The target is an acyl carrier protein from the Terrabacteria group.

Target sequence: MENKKIMVGEVIKLISEVCEIPEEKISGKSNLTTDLELESLDIVTLISECEERYHITVPDKDIKTFQTVNDIVEYLNK

Starting antibody Fv, numbered sequentially along each chain: VH: EVQLVESGGGLVQPGGSLRLSCAASGYTVSKYALHWVRQAPGKGLEWVGYNLLRIGETNYNEKFKGRFTISSDKSKNTAYLQMNSLRAEDTAVYYCSRILGKNPLAYWGQGTLVTVSS VL: DIQMTQSPSSLSASVGDRVTITCRASQAIYKRLAWYQQKPGKAPKLLIYSASKLHTGVPSRFSGSGSGTDFTLTISSLQPEDFATYYCQEYYNSSLTFGQGTKVEIK

The two are predicted to dock like this:
């Protein structure tokens, strides 16, 4: 059976591409602002790319809840 | 496909004002930073600023402070550059451009010429 | 403010030559540097981002290198369509700075 769940590795790859952070410096536990040093501009751009790639809509209020990479992964799988 | 089309350039006298438009298609203009870059005749590229409507963020090259305003209209999927108190040195081709995520400017319009002359 | 200095301002070369253009940042910018090609009357085209990554559709004769403050664009074998002006551009912070440009002309 094919696994249609979005894996943390896929999201790590996306963050690395969009934000230009080496994949080896990113983990599911990484905090977006304190560990990856992303600013609001970076986080919103990343979420816009997620919306385009996965054909979803992420309300602005939900963007504020993302603190870690895993938070994004869990959001994409709900 | 992503396309950007500038318009509104033309001849204007010193001290005048002009509003440039950048009509976007193939994506939602409010979701990504949209930059303005200019190039005076025979000169290099100069960054003017950007607007990211989704978070209400605008950032300018300090050189243009108080004279230029960058904005967007989500309903028309269009970005604007309002230029006031124009000077001869503002004569340039003005480009709009969209970034690839955080990455550098990958999508460019064709440019629109602004000539500031008596 | 980050200043970007390109060298040389212009050069003359023949088809088949190896061409090297350099760009120096006034502070470390990691690998957040792009290279653009511009032909007269046209908008710039992205060649390289992240210092060394080729943008989609860019010929493999183009390569980029560097990290920190010193960056290089190399064209391994110059072709007729490569006569243009080249700009580096940093995107380390939210503001952007272009180098002054390097014009590559036919000898």
């Amino acid at each position: 059976m094919e696994n249609k769940k979005i894996m943390v590795g896929e999201v790590i790859k996306l963050i690395s591409e969009v934000c230009e952070i080496p994949e080896e410096k990113i983990s599911g536990k990484s905090n977006l602002t304190t560990d990856l040093e992303l600013e609001s501009l970076d986080i919103v751009t990343l979420i816009s790319e997620c919306e385009e790639r996965y054909h979803i809509t992420v309300p602005d209020k939900d963007i504020k809840t993302f603190q870690t990479v895993n938070d994004i992964v869990e959001y994409l799988n709900k | 496909e992503v396309q950007l089309v500038e318009s509104g350039g033309g001849l204007v006298q010193p001290g005048g004002s002009l509003r440039l438009s950048c009509a976007a298609s193939g994506y939602t203009v409010s979701k990504y930073a949209l930059h303005w870059v200019r190039q005076a005749p025979g000169k290099g590229l100069e960054w003017v600023g950007y607007n990211l409507l989704r978070i209400g963020e605008t950032n300018y090259n300090e050189k243009f402070k108080g004279r230029f305003t960058i904005s967007s209209d989500k309903s028309k999927n269009t970005a604007y550059l309002q230029m006031n108190s124009l000077r001869a040195e503002d004569t340039a081709v003005y480009y709009c451009s969209r970034i690839l995520g955080k990455n550098p400017l990958a999508y460019w319009g064709q440019g629109t010429l602004v000539t500031v002359s008596s | 403010d980050i200043q970007m200095t390109q060298s040389p301002s212009s050069l003359s070369a023949s088809v088949g030559d190896r061409v090297t253009i350099t760009c120096r940042a006034s502070q470390a910018i990691y690998k957040r540097l792009a290279w653009y090609q511009q032909k007269p009357g046209k908008a710039p085209k992205l060649l390289i981002y992240s210092a060394s990554k080729l943008h989609t559709g860019v010929p493999s004769r183009f390569s980029g290198s560097g990290s920190g403050t010193d960056f290089t664009l190399t064209i391994s074998s110059l072709q007729p369509e490569d006569f243009a002006t080249y700009y580096c551009q940093e995107y380390y912070n939210s503001s952007l700075t272009f180098g002054q440009g390097t014009k590559v002309e036919i000898k």

All structures and effects on binding described here come from computed models of the complex, not from measurements.

## Design 1

How does the VH I55V variant bind compared with the starting design, the first running best?

Result: It is predicted to bind more weakly and is set aside. In CDR-H2, Ile55 rests against target Ser40 and Val44. Valine, one carbon shorter, reaches only Val44, and the lost packing probably explains the decline.

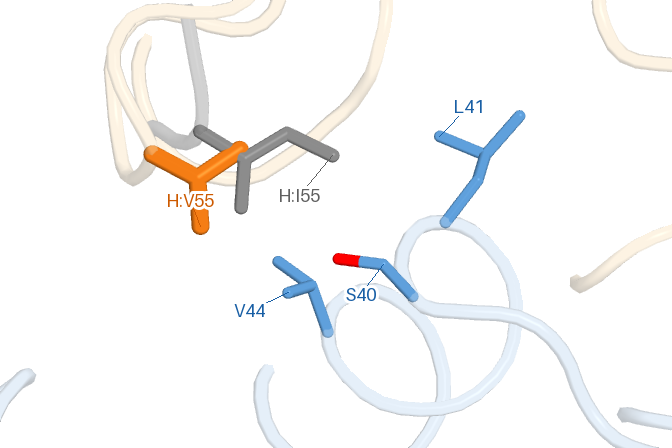
VH I55V beside target Ser40, Leu41 and Val44, with the old side chain gray, the new one orange and target residues blue. These views use one predicted model apiece and draw its polar contacts as dashes; the description keeps to bonds found in a majority of the models.

## Design 2

Does VH K31Q/K102L/N103T favour binding or disfavour it?

Result: The prediction disfavours it, so the running best stands. In CDR-H1, Gln31 keeps the backbone hydrogen bond to target Ser48 but loses lysine's salt bridge to Glu51. In CDR-H3, Leu102 lies against target Glu17 and Val18, giving up the Asp42 salt bridge and a backbone bond to Val18. Thr103 loses asparagine's contacts with target Glu17 and Glu20. Removing positive charges plausibly hurts on this acidic surface, but no single edit can be blamed.

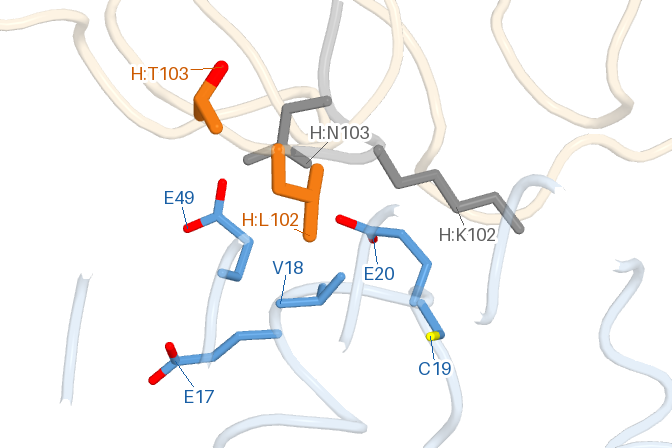
VH K102L/N103T near target Glu17, Val18 and Glu20, with the old binder overlaid on the new pose.

## Design 3

If VH R54H were the only difference from the running best, would binding remain the same?

Result: No, it is predicted to fall sharply, and the edit is dropped. From CDR-H2, Arg54 forms salt bridges with target Glu51 and Asp60, hydrogen-bonds to Ser48 and the Val58 backbone, and lies against Val44. The variant cannot be placed reliably on the target. Histidine, shorter and mostly uncharged, probably cannot span this network.

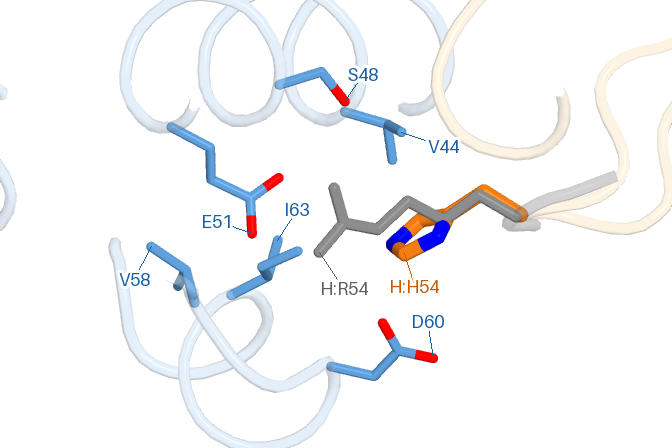
VH R54H among target Val44, Ser48, Glu51, Val58 and Asp60.

## Design 4

How does the VH Y32F variant compare with the running best?

Result: Its predicted binding is weaker, so tyrosine stays. In CDR-H1, Tyr32 packs against target Ser48 and Glu49 and hydrogen-bonds to Glu49. Phenylalanine retains only the Ser48 contact. The missing hydroxyl seems to outweigh the packing that VH Arg54 gains with target Asp60 and Ile63.

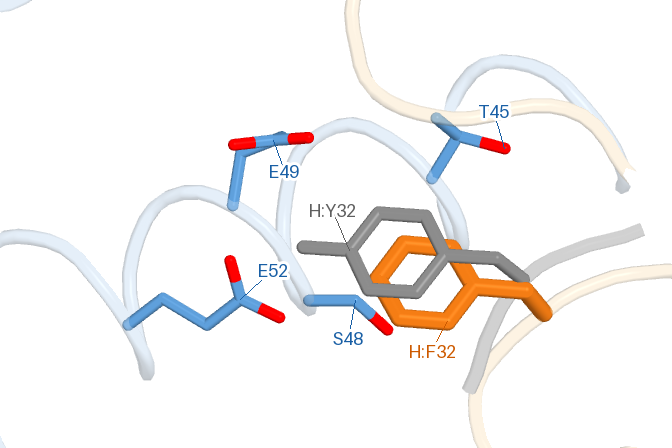
VH Y32F beside target Ser48 and Glu49.

## Design 5

Does VH Y32W/N103A with VL S50R favour binding or disfavour it?

Result: The model disfavours the combination, and nothing is kept. Like phenylalanine, VH Trp32 touches target Ser48 but loses Glu49, while VH Ala103 makes no lasting contact. In CDR-L2, Arg50 bonds to the target Glu17 backbone and packs against Glu20, which serine only grazed. These gains apparently cannot offset the losses.

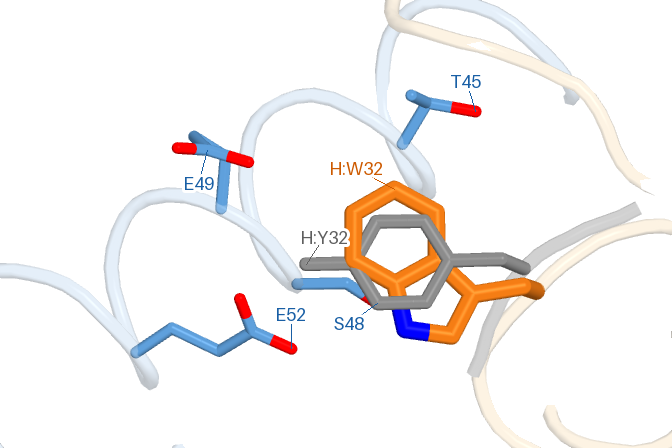
VH Y32W near target Thr45, Ser48 and Glu49.

## Design 6

If VH N103S and VL S50V/Y91F were the only differences, would binding remain the same?

Result: No, it is expected to decrease, leaving the running best unchanged. VH Ser103 trades the bond to the target Glu17 backbone for one to Glu20, which VL Val50 also touches. In CDR-L3, Phe91 loses both the hydrogen bond and the packing that tyrosine had with Glu20. Another hydroxyl may matter here, though its effect is not isolated.

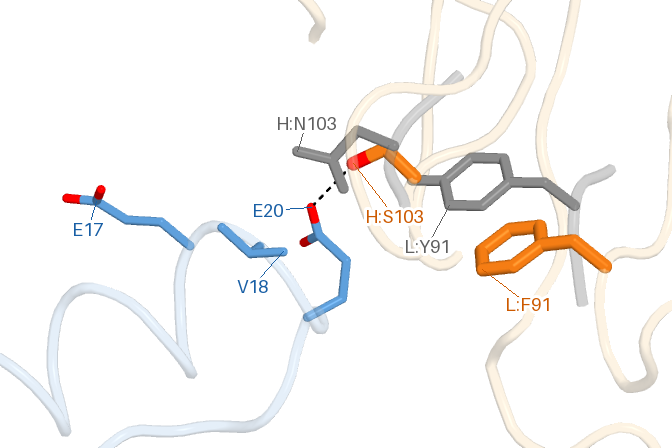
VH N103S and VL Y91F near target Glu17, Val18 and Glu20.

## Design 7

How does the VH N103P variant bind compared with the running best?

Result: It is predicted to bind more tightly and becomes the running best. Proline keeps the packing against target Glu20 but loses the bond to Glu17, and neighbouring VH Lys102 lets go of target Val18 and Asp42. In exchange, VL Arg32 and Ser50 gain hydrogen bonds to target Glu20, and VH Lys31 gains a salt bridge to target Glu52. Proline's rigid ring may reshape CDR-H3 and let the light chain fit better.

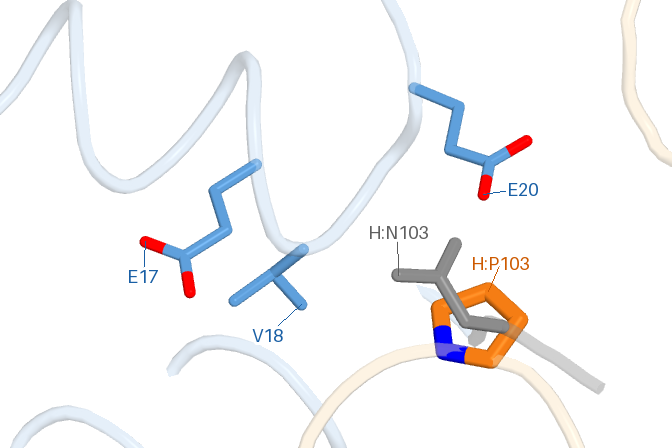
VH N103P beside target Glu17, Val18 and Glu20.

## Design 8

Does VH A33I/Y50E/P103V favour binding or disfavour it?

Result: The prediction strongly disfavours it, and all three edits are discarded. Ala33 in CDR-H1 grazes target Leu41, Tyr50 in CDR-H2 packs against it, and Pro103 meets target Glu20. The variant has no dependable pose. Crowding by isoleucine, a negative charge beside hydrophobic Leu41 and the loss of proline could each contribute.

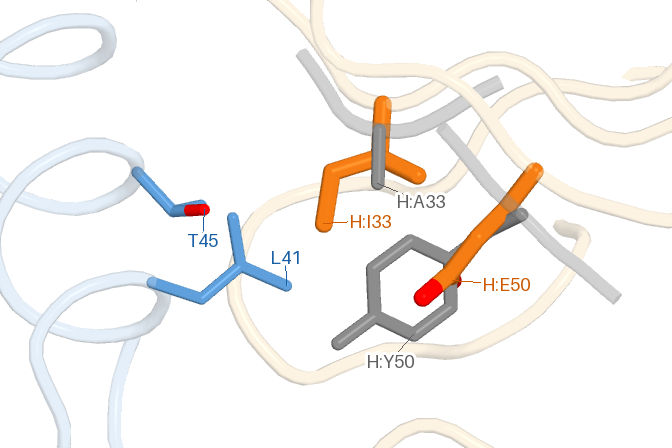
VH A33I/Y50E near target Leu41 and Thr45.

## Design 9

If VL R32K were the only difference, would binding remain the same?

Result: Yes, predicted binding is about the same, and arginine is retained. In CDR-L1, Arg32 bonds to the backbone of target Cys19 and Glu20 and packs against Glu20. Lysine only brushes them, so the contacts do not explain the tie. Keeping a positive charge nearby may be enough.

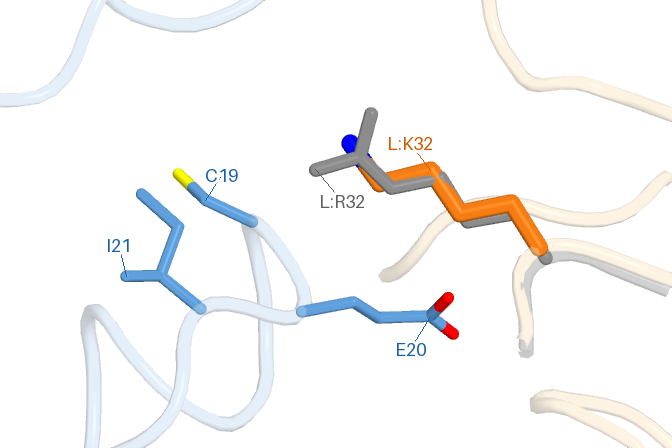
VL R32K beside target Cys19, Glu20 and Ile21.

## Design 10

How does the VH Y32H/R54H/K102L variant compare with the running best?

Result: It is predicted to bind far more weakly and is not kept. The edits remove the tyrosine bonded to target Glu49, the Arg54 network and the lysine now paired with target Glu17. No reliable pose emerges. R54H alone did as much in design 3, so little can be learned about the other edits.

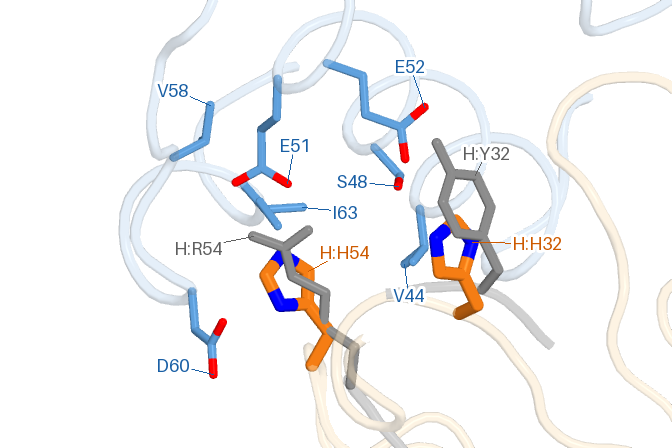
VH Y32H/R54H near target Ser48, Glu51, Val58 and Asp60.

## Design 11

Does VH T28A favour binding or disfavour it?

Result: Neither, the model suggests, and the running best stands. Neither threonine nor alanine at this CDR-H1 position makes lasting contact with the target, which probably explains the indifference.

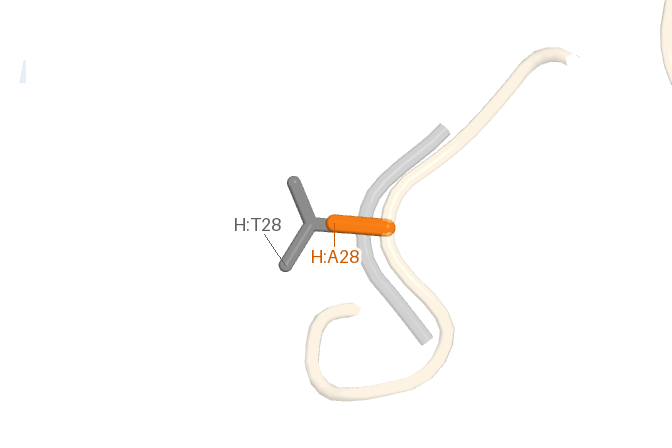
VH T28A, with no target residue close enough to show.

## Design 12

If VH Y50F/L52K/R54Q were the only differences, would binding remain the same?

Result: No, it is expected to drop steeply, and these CDR-H2 edits are discarded. Tyr50 and Leu52 cover target Leu41, and Leu52 also meets Val44. The variant finds no convincing pose. Lysine would bring charge to that hydrophobic patch, and glutamine cannot form arginine's salt bridges, though their effects cannot be separated.

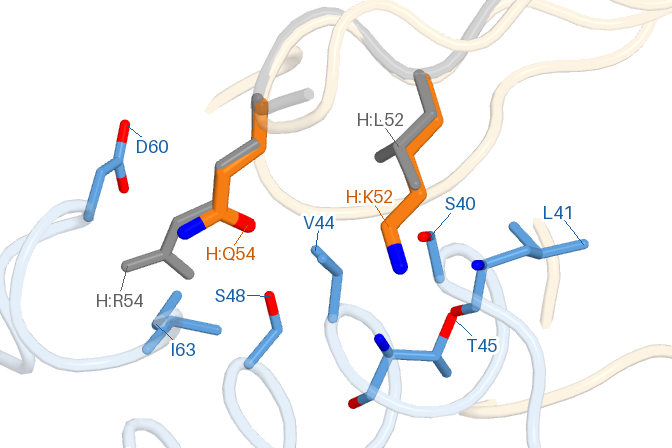
VH L52K/R54Q near target Leu41, Val44, Ser48 and Asp60, with the variant overlaid on the earlier pose.

## Design 13

How does the variant with VH R54F/I55V and VL S50R compare with the running best?

Result: Its predicted binding is much weaker, so nothing carries forward. The edits replace VH Arg54, its neighbour that packs against target Ser40 and Val44, and the VL serine bonded to target Glu20. Again the pose is uncertain. Phenylalanine offers neither charge nor side-chain hydrogen bonds, making the loss of Arg54 the likeliest cause.

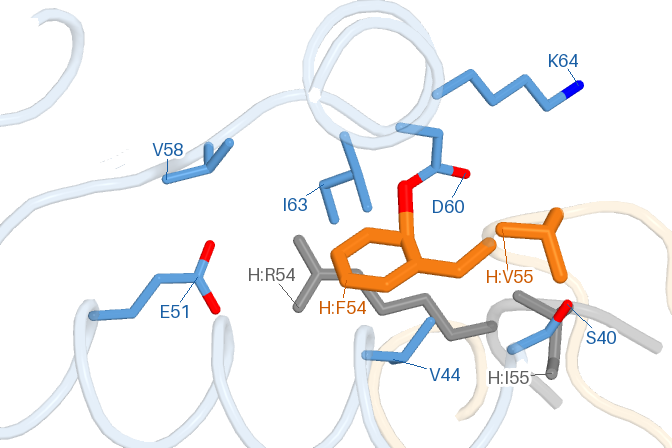
VH R54F/I55V near target Ser40, Val44, Glu51 and Asp60.

## Design 14

Does VH I55V/I99N/G101Y favour binding or disfavour it?

Result: The prediction favours it, and all three edits join the running best. Val55 again loses target Ser40, and Asn99 in CDR-H3 only skims target Thr45, where isoleucine packed. Tyr101, replacing a glycine that made little contact, packs against target Glu17, Val18 and Glu49 and hydrogen-bonds to Glu17 and Arg53. VH Lys102 also regains target Val18 and Asp42. The tyrosine plausibly fills unused space and outweighs the cost of I55V, but it is not tested alone.

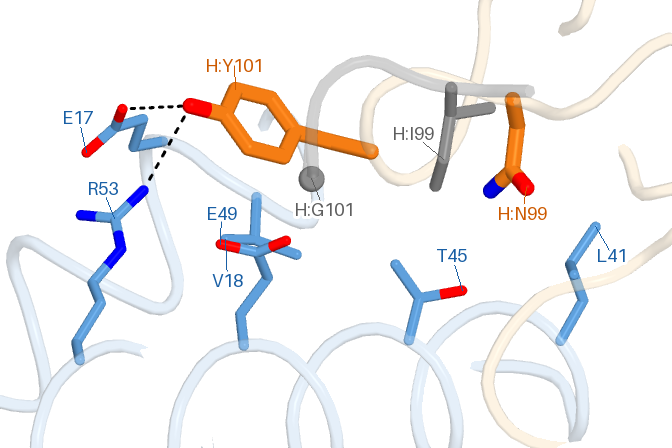
VH I99N/G101Y among target Glu17, Val18, Thr45, Glu49 and Arg53.

## Design 15

If VH A33G/P104V and VL Y30S were the only differences, would binding remain the same?

Result: No, it is predicted to increase, and the edits are kept. VH Gly33 grazes target Leu41 as alanine did. VH position 104 in CDR-H3 and VL position 30 in CDR-L1 make no lasting contact before or after, so their own contacts do not explain the gain. The loops may settle differently, since VH Asn99 now bonds to target Thr45, VH Leu52 reaches Ser40 and VH Lys102 reaches Glu20. Hydrogen bonds to target Val18, Cys19 and Glu20 are lost in exchange.

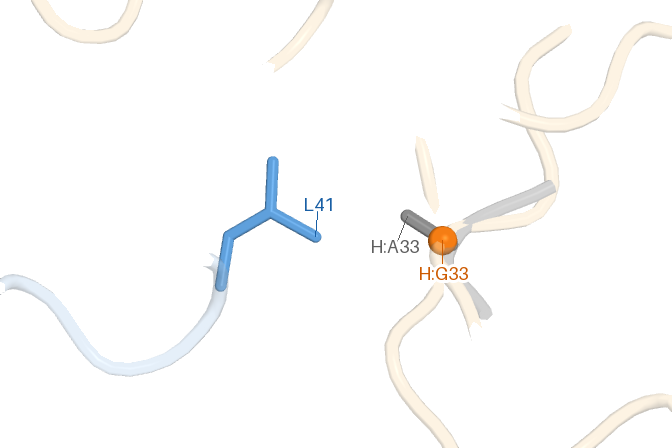
VH A33G beside target Leu41.

## What the predictions favour

Design 15 is the overall best, with a confident modelled interface and far better predicted binding than the start. It carries VH A33G/I55V/I99N/G101Y/N103P/P104V and VL Y30S.

Final sequence: VH: EVQLVESGGGLVQPGGSLRLSCAASGYTVSKYGLHWVRQAPGKGLEWVGYNLLRVGETNYNEKFKGRFTISSDKSKNTAYLQMNSLRAEDTAVYYCSRNLYKPVLAYWGQGTLVTVSS VL: DIQMTQSPSSLSASVGDRVTITCRASQAISKRLAWYQQKPGKAPKLLIYSASKLHTGVPSRFSGSGSGTDFTLTISSLQPEDFATYYCQEYYNSSLTFGQGTKVEIK

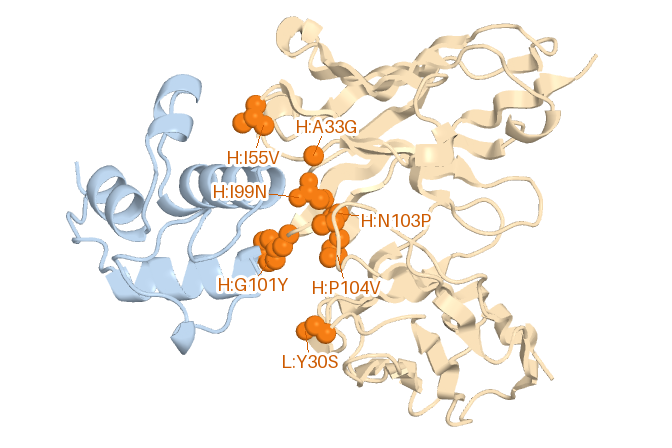
The final complex, with the target pale blue, the binder pale orange and side chains that differ from the start as orange spheres.

Above all, the predictions favour arginine at VH 54, whose reach and charge link target Ser48, Glu51, Val58 and Asp60. Every variant lacking it loses a reliable pose. VH Lys31 and Lys102 pair with target Glu51 and Asp42, and a positive side chain at VL 32 suits Glu20.

Tyrosines that both pack and hydrogen-bond fit well: VH Tyr32 at target Glu49, VL Tyr91 at Glu20, and VH Tyr101 between Glu17 and Arg53. VH Tyr50, Leu52 and a hydrophobic residue at 55 cover target Leu41 and Val44, with isoleucine preferred to valine when tested alone. Proline is favoured at VH 103, probably for loop shape.

The models argue against replacing VH Arg54 or removing the hydroxyl of VH Tyr32. More tentatively, because the evidence comes from combined edits, they also argue against neutralising the interface lysines, removing the hydroxyl of VL Tyr91, or bringing charge or extra bulk up to target Leu41.